Target, a YlxR domain-containing protein from Fundidesulfovibrio: MNPRNEPYAGPVRTCMVCRRRFPKHELTRHIWNGDLTPDVAQILPGRGYYRCAGEACTAKFPKRAAAARKGKGEGKRDEA

Starting antibody Fv, numbered sequentially along each chain: VH: EVQLQESGPSLVKPSQTLSLTCSVTGDSITKDAWSWIRKFPGNKLEYMGYILPGGSTHYHPSLKSRISITRDTSKNQYYLQLNSVTTEDTATYYCASLAKYVWGAGTTVTVSS VL: DIVLTQSPATLSVTPGDSVSLSCRASQSVNSFLHWYQQKSHESPRLLIKYASTLESGIPSRFSGSGSGTDFTLSINSVETEDFGMYFCQQLKSSSFTFGGGTKLEIK

Predicted starting complex, target first:
């Protein structure tokens, strides 16, 4: 849900840590390719792992993404 | 058809700010990320940075203290500002769609006293 | 920054020759590497995405291969319109970088 009073009709994704939904462009996408690679431009192919900008979420994200990589992802698959 | 066109001065004096505009037609600038790239004399390319659909930016580390990329969604335009230019900033400047790989024709900027 | 080293700097060939252009990365970029062509007085044109995927509208004589740190652009039977600059670009880092380019010129 967009927290502003304006409607948002674009793509939405879930932060893996706090489980809140955000417009996709408010999240930092990552992909797994041997390591957890930031995909700031949101263009790399593969399963997307998303976090919000919150400090706690940023700190916890690597562990959550590593756990989810084992085939139990929390976010929607997102091809670039 | 997405089309991009650069505009701005062709000559800028050292220590001034270089300001360029990219006018985008055929798509909304809120639906893609938009880049500035430059080509130096000698055919070396530098990816300067980009602005994301949400309005946040990413800049090349060597330019971070001097560069600003902004946009005006109502005009469907985005902008490059490069502060404190030197002759080393002489280049052809391109705007481009990051996701669609459509480039403008480029605009040559000379920094000279 | 991820440094991309292209070789050779200049490659002189006769139309009809088959050629290979090298791009080496200072660290693994997986398959996150693009190839561009830039002819005189033109903007760069995307040829190959993600190391090996031919962009729509690009002639099939172009192909790309490699992963990790060692990448090759191949042109099978060079045509006169192929002369110009070729650049690789990595997308592994969010701070994208280009290689120094290879000039393909007529012998």

All structures and binding verdicts here came from computation and interface scoring, not from experiment.

## Variant 1

VH Y50W + L98S was far inferior to the starting design by the score. VH Tyr50 had rested on target Ala41, and VH Leu98 on Ala41 and Ile43. The variant had no reliable pose, so added bulk and lost hydrophobic packing both remained possible causes.

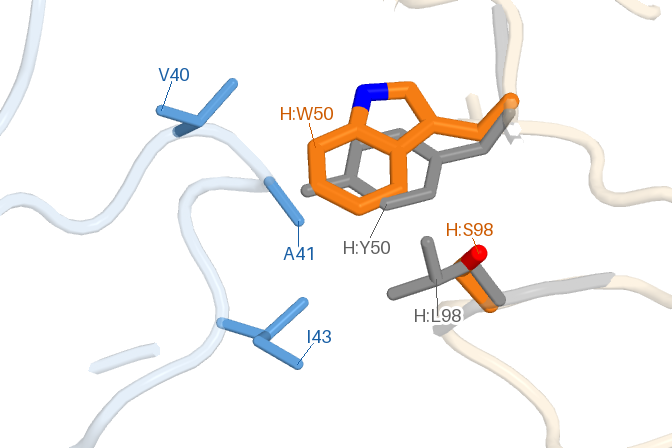
VH Y50W + L98S overlaid on the parent's pose near target Val40, Ala41 and Ile43, with old side chains gray, new ones orange and target residues blue. Here and below, any dashes link polar atoms that lie close in one sampled model; the text follows the consensus of the predictions, so the two can differ.

## Variant 2

VL K92H + S94W also scored as far inferior, with no dependable placement. VL Lys92 had formed a salt bridge with target Asp35 and lain against Thr37, while VL Ser94 touched Val40. Histidine, shorter and mostly neutral, probably could not keep that bridge, and tryptophan may have crowded Val40.

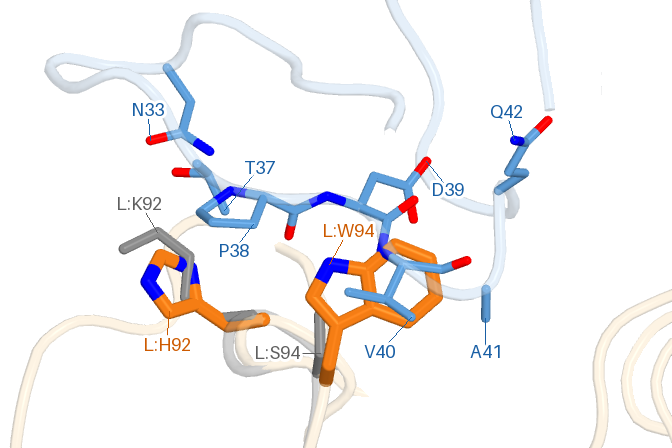
VL K92H + S94W overlaid on the parent's pose, with target Asn33 and Thr37 through Gln42.

## Variant 3

VL F32L + Y50F was superior by the score and became the parent. VL Leu32 kept target Asn33 and Leu44 but gave up Ile31 and Pro45. VL Phe50 lost the hydroxyl's hydrogen bond to the Ile43 backbone, retained Pro45 and added Leu44.

The fit shifted elsewhere too. VH Leu52 replaced VH Tyr50 and Leu98 against target Ala41, VH His58 reached Val40, and VL Asn30 hydrogen-bonded to Asp35. The gain may have come from this reseating.

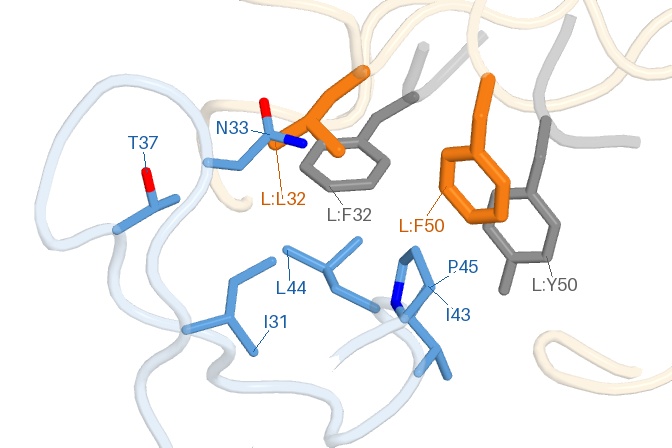
VL F32L + Y50F beside target Ile31, Asn33, Thr37 and Ile43 through Pro45.

## Variant 4

The score judged VL S31Y + K92E far inferior, and no trustworthy pose emerged. VL Ser31 had hydrogen-bonded to target Asn33 through both backbone and side chain, an arrangement tyrosine might not fit. VL Glu92 replaced the salt-bridging lysine with a charge expected to repel target Asp35.

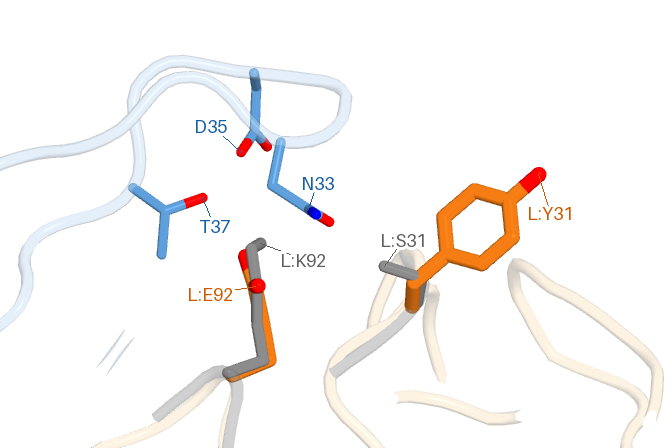
VL S31Y + K92E overlaid on the parent's pose at target Asn33, Asp35 and Thr37.

## Variant 5

VH L52W + VL K92N was far inferior by the score and could not be placed with confidence. Tryptophan may have been too large where VH Leu52 met target Ala41, and neutral VL Asn92 could not form a salt bridge with Asp35.

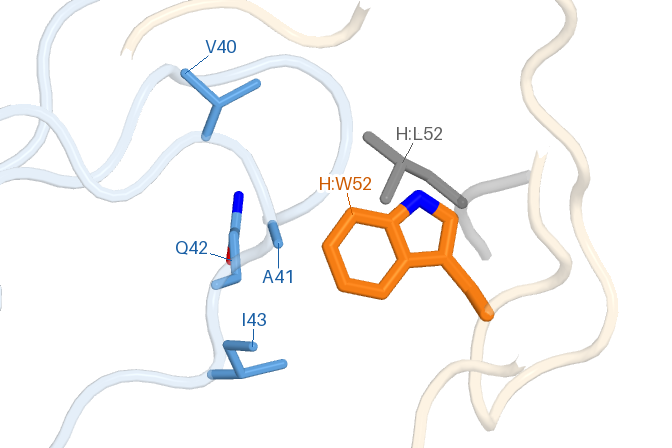
VH L52W near target Val40 through Ile43.

## Variant 6

With VH K31I + VL L32Y, the score was inferior. VH position 31 made no lasting contact either way. VL Tyr32 regained target Ile31 and Pro45 and hydrogen-bonded to Asn33, but the contacts that VH Leu52, VH His58 and VL Asn30 had gained in variant 3 disappeared. VH Tyr50 and Leu98 returned to Ala41, suggesting that an aromatic ring at VL 32 restored the earlier, less favored seating.

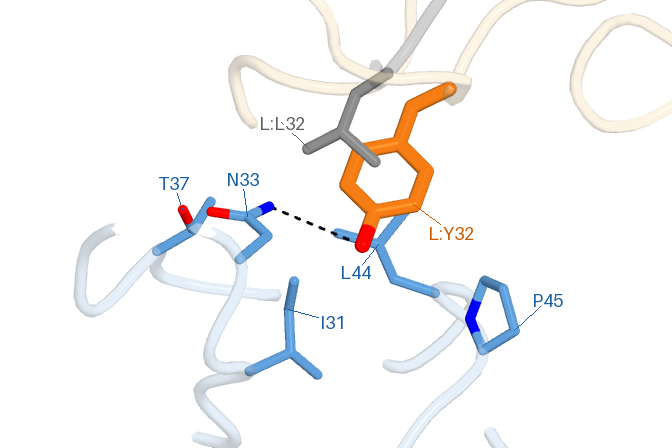
VL L32Y among target Ile31, Asn33, Thr37, Leu44 and Pro45.

## Variant 7

VH Y50H + VL L91I proved far inferior by the score, leaving no credible pose. VH Tyr50 had only grazed target Val40 and Ala41, while VL Leu91 packed against Leu44. Isoleucine branches nearer the backbone and may have fitted poorly, though the histidine could also have been responsible.

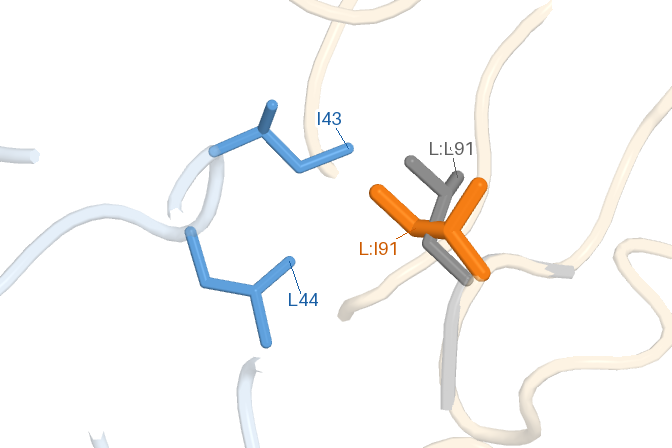
VL L91I next to target Ile43 and Leu44.

## Variant 8

VH A99K + VL V29A scored as superior and was carried forward. VH Ala99 had scarcely reached target Ile43, whereas lysine packed against it, presumably using its long hydrocarbon stem. VL Ala29 lost valine's faint contact with Asn33, and VH Tyr50 settled onto Ala41. The lysine seemed the likelier contributor, although neither substitution was tested alone.

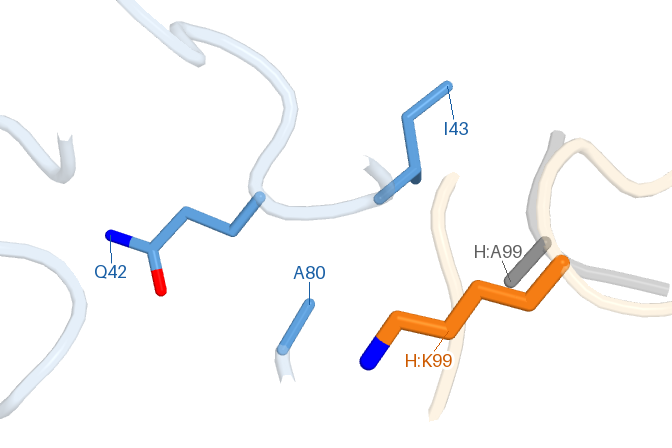
VH A99K with target Gln42, Ile43 and Ala80.

## Variant 9

By the score, VH K99A + VL S31N was inferior. Shortening VH Lys99 removed its packing on target Ile43, and VL Phe96 lost that residue too. VL Asn31 kept a side-chain hydrogen bond to target Asn33 but lacked serine's backbone bond. Either substitution could have cost something.

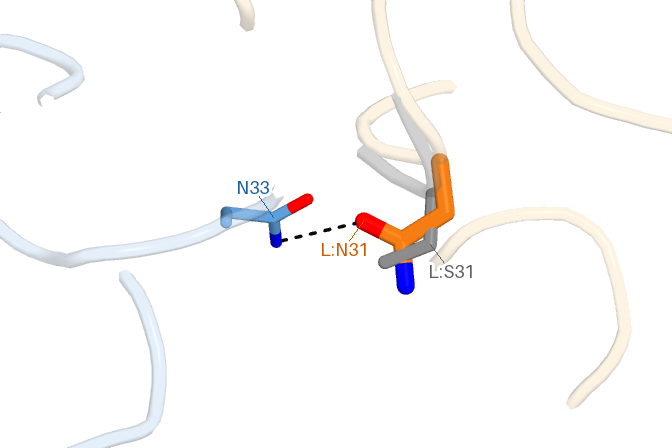
VL S31N facing target Asn33.

## Variant 10

VH Y50W + VL F96W came out inferior by the score. Both tryptophans kept their predecessors' partners: target Ala41 for VH 50, and Ala41 and Ile43 for VL 96. However, VH Leu98 lost Ile43 and VL Ser94 lost Val40, so the larger rings may have displaced their neighbors.

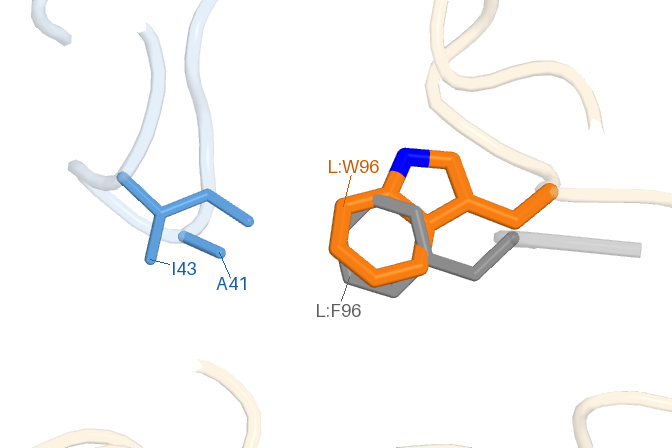
VL F96W against target Ala41 and Ile43.

## Variant 11

VH G54N + VL K92N scored as far inferior, without a convincing pose. VH Gly54 had merely brushed target His25, while the VL substitution again removed the charge paired with Asp35. Every replacement of VL Lys92 had now ended this way, strongly implicating the salt bridge, though each came with a second substitution.

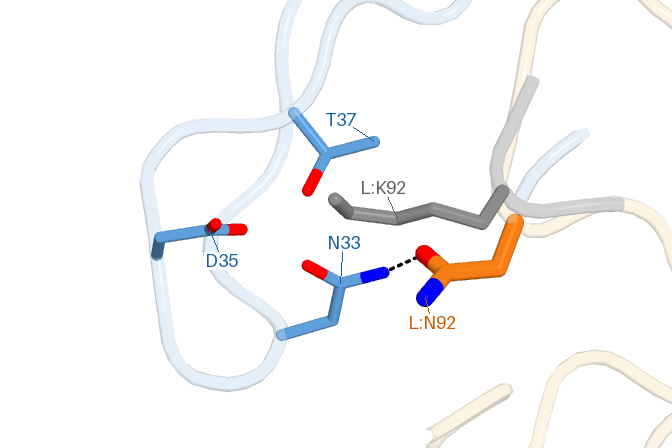
VL K92N near target Asn33, Asp35 and Thr37.

## Variant 12

The score rated VH Y50V + VL F96W inferior. The short VH Val50 no longer held target Ala41. VL Trp96 kept Ala41 and Ile43, but VL Ser94 again lost Val40. Seeing that loss with both a large and a small residue at VH 50 cast suspicion on VL Trp96.

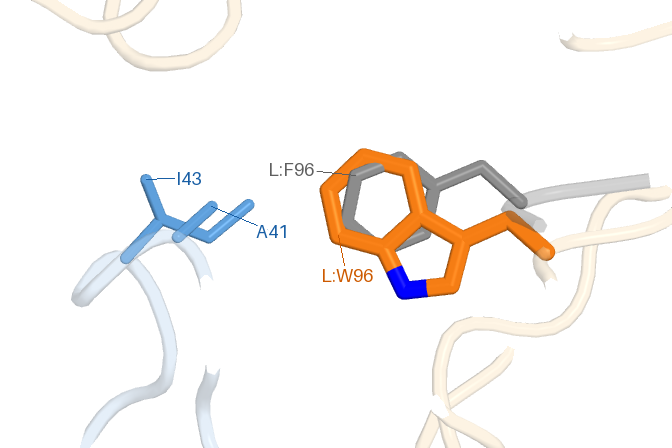
VL F96W beside target Ala41 and Ile43.

## Variant 13

VL S31N + F50Y was about level with the parent by the score and was not retained. VL Asn31 again lacked the backbone bond to target Asn33, VL Tyr50 kept Pro45 but lost Leu44, and VL Phe96 lost Ile43. Unless tyrosine compensated, S31N cost little, pointing to removal of VH Lys99 as the main problem in variant 9.

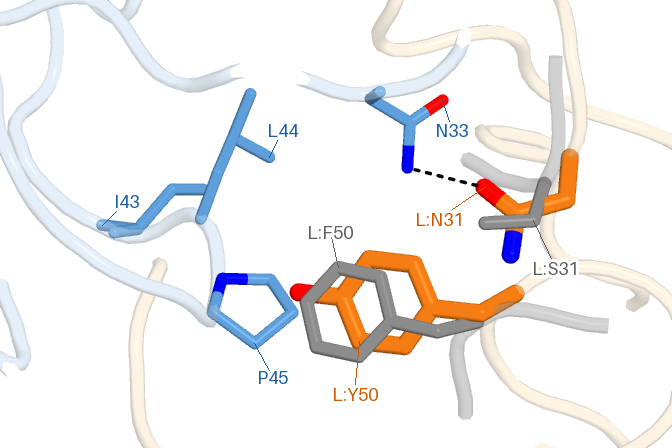
VL S31N + F50Y with target Asn33 and Ile43 through Pro45.

## Variant 14

VH A33P + VL F50T was superior by the score and became the parent. VH Ala33 had made no lasting contact, but proline's nonpolar ring packed against target Ala41 and Ile43, plausibly filling a gap. VL Thr50 kept Pro45 and released Leu44.

VH Lys99 gained a hydrogen bond to the target's Ala80 backbone, and VL Asn30 reached Gly34. Meanwhile, VH Tyr50 left Ala41 and VL Phe96 left Ile43.

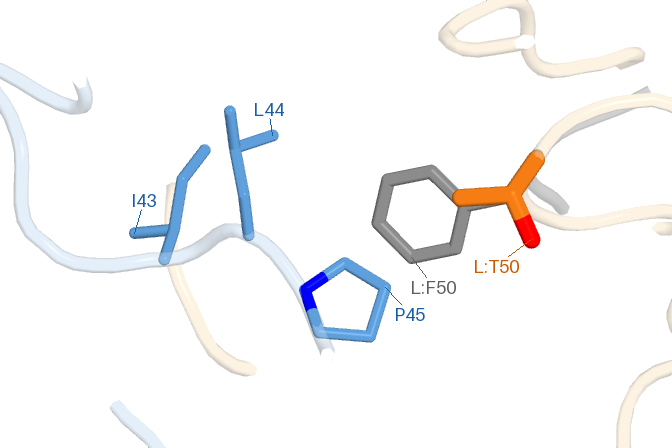
VL F50T near target Ile43, Leu44 and Pro45.

## Variant 15

VL T50F + S52T left the score essentially unchanged, so the parent stayed. VL Phe50 recovered target Leu44, while VL position 52 made no lasting contact either way. VL Asn30 lost Gly34, and VH Lys99 no longer sat near the like-charged target Lys24. Restoring phenylalanine made so little difference that VH Pro33 had probably driven the preceding gain.

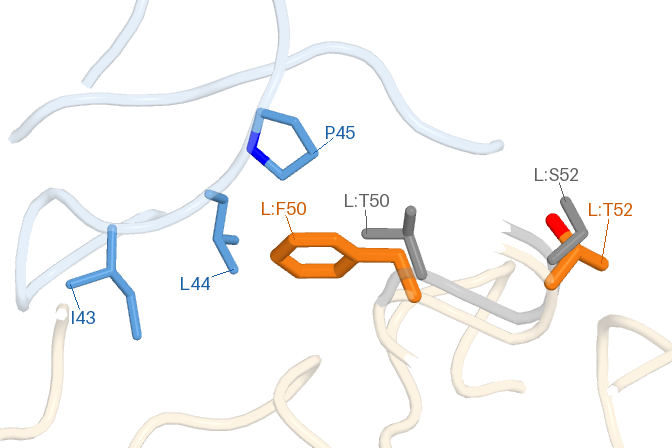
VL T50F + S52T with target Ile43, Leu44 and Pro45.

## The overall best

Variant 14, carrying VH A33P + A99K and VL V29A + F32L + Y50T, was the best design. It was far superior to the start by the score, with a moderately confident predicted interface.

Its sequence: VH: EVQLQESGPSLVKPSQTLSLTCSVTGDSITKDPWSWIRKFPGNKLEYMGYILPGGSTHYHPSLKSRISITRDTSKNQYYLQLNSVTTEDTATYYCASLKKYVWGAGTTVTVSS VL: DIVLTQSPATLSVTPGDSVSLSCRASQSANSLLHWYQQKSHESPRLLIKTASTLESGIPSRFSGSGSGTDFTLSINSVETEDFGMYFCQQLKSSSFTFGGGTKLEIK

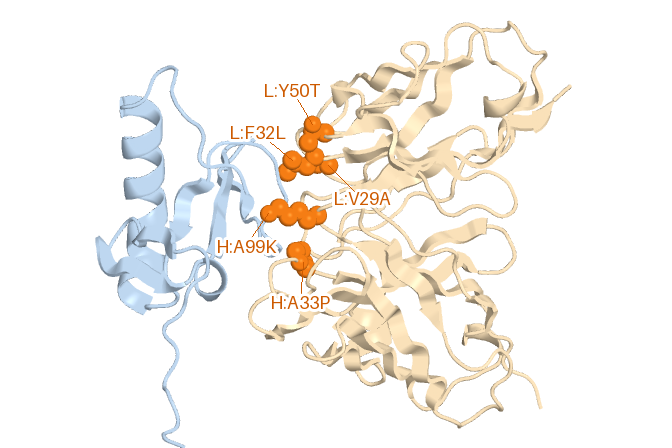
The whole final complex, with the target pale blue, the binder pale orange and side chains changed from the start as orange spheres.

## What the predictions favored

At the target's polar loop, the predictions favored a long, positive side chain at VL 92 to pair with Asp35. Small hydrogen-bonding residues suited the positions nearby, with VL Asn30 engaging target Asn33 and Asp35, and VL Ser31 engaging Asn33.

Along the target's Val40 to Pro45 stretch, they favored closely fitted, mostly nonpolar packing. VH Pro33, VH Leu52 and VL Phe96 covered Ala41, and VH His58 met Val40. VH Pro33, Leu98 and the stem of Lys99 covered Ile43, while VL Leu32 and Leu91 covered Leu44. VL 50, against Pro45, was permissive, accepting threonine, phenylalanine or tyrosine.

The clearest thing to avoid was losing the positive charge at VL 92. Aromatics at VL 32 also looked less suitable than leucine, and every variant that added tryptophan or replaced VH Tyr50 scored as inferior. These were inferences from paired substitutions, but together they favored keeping the salt bridge and filling small gaps around target Ala41 and Ile43 without adding bulky rings.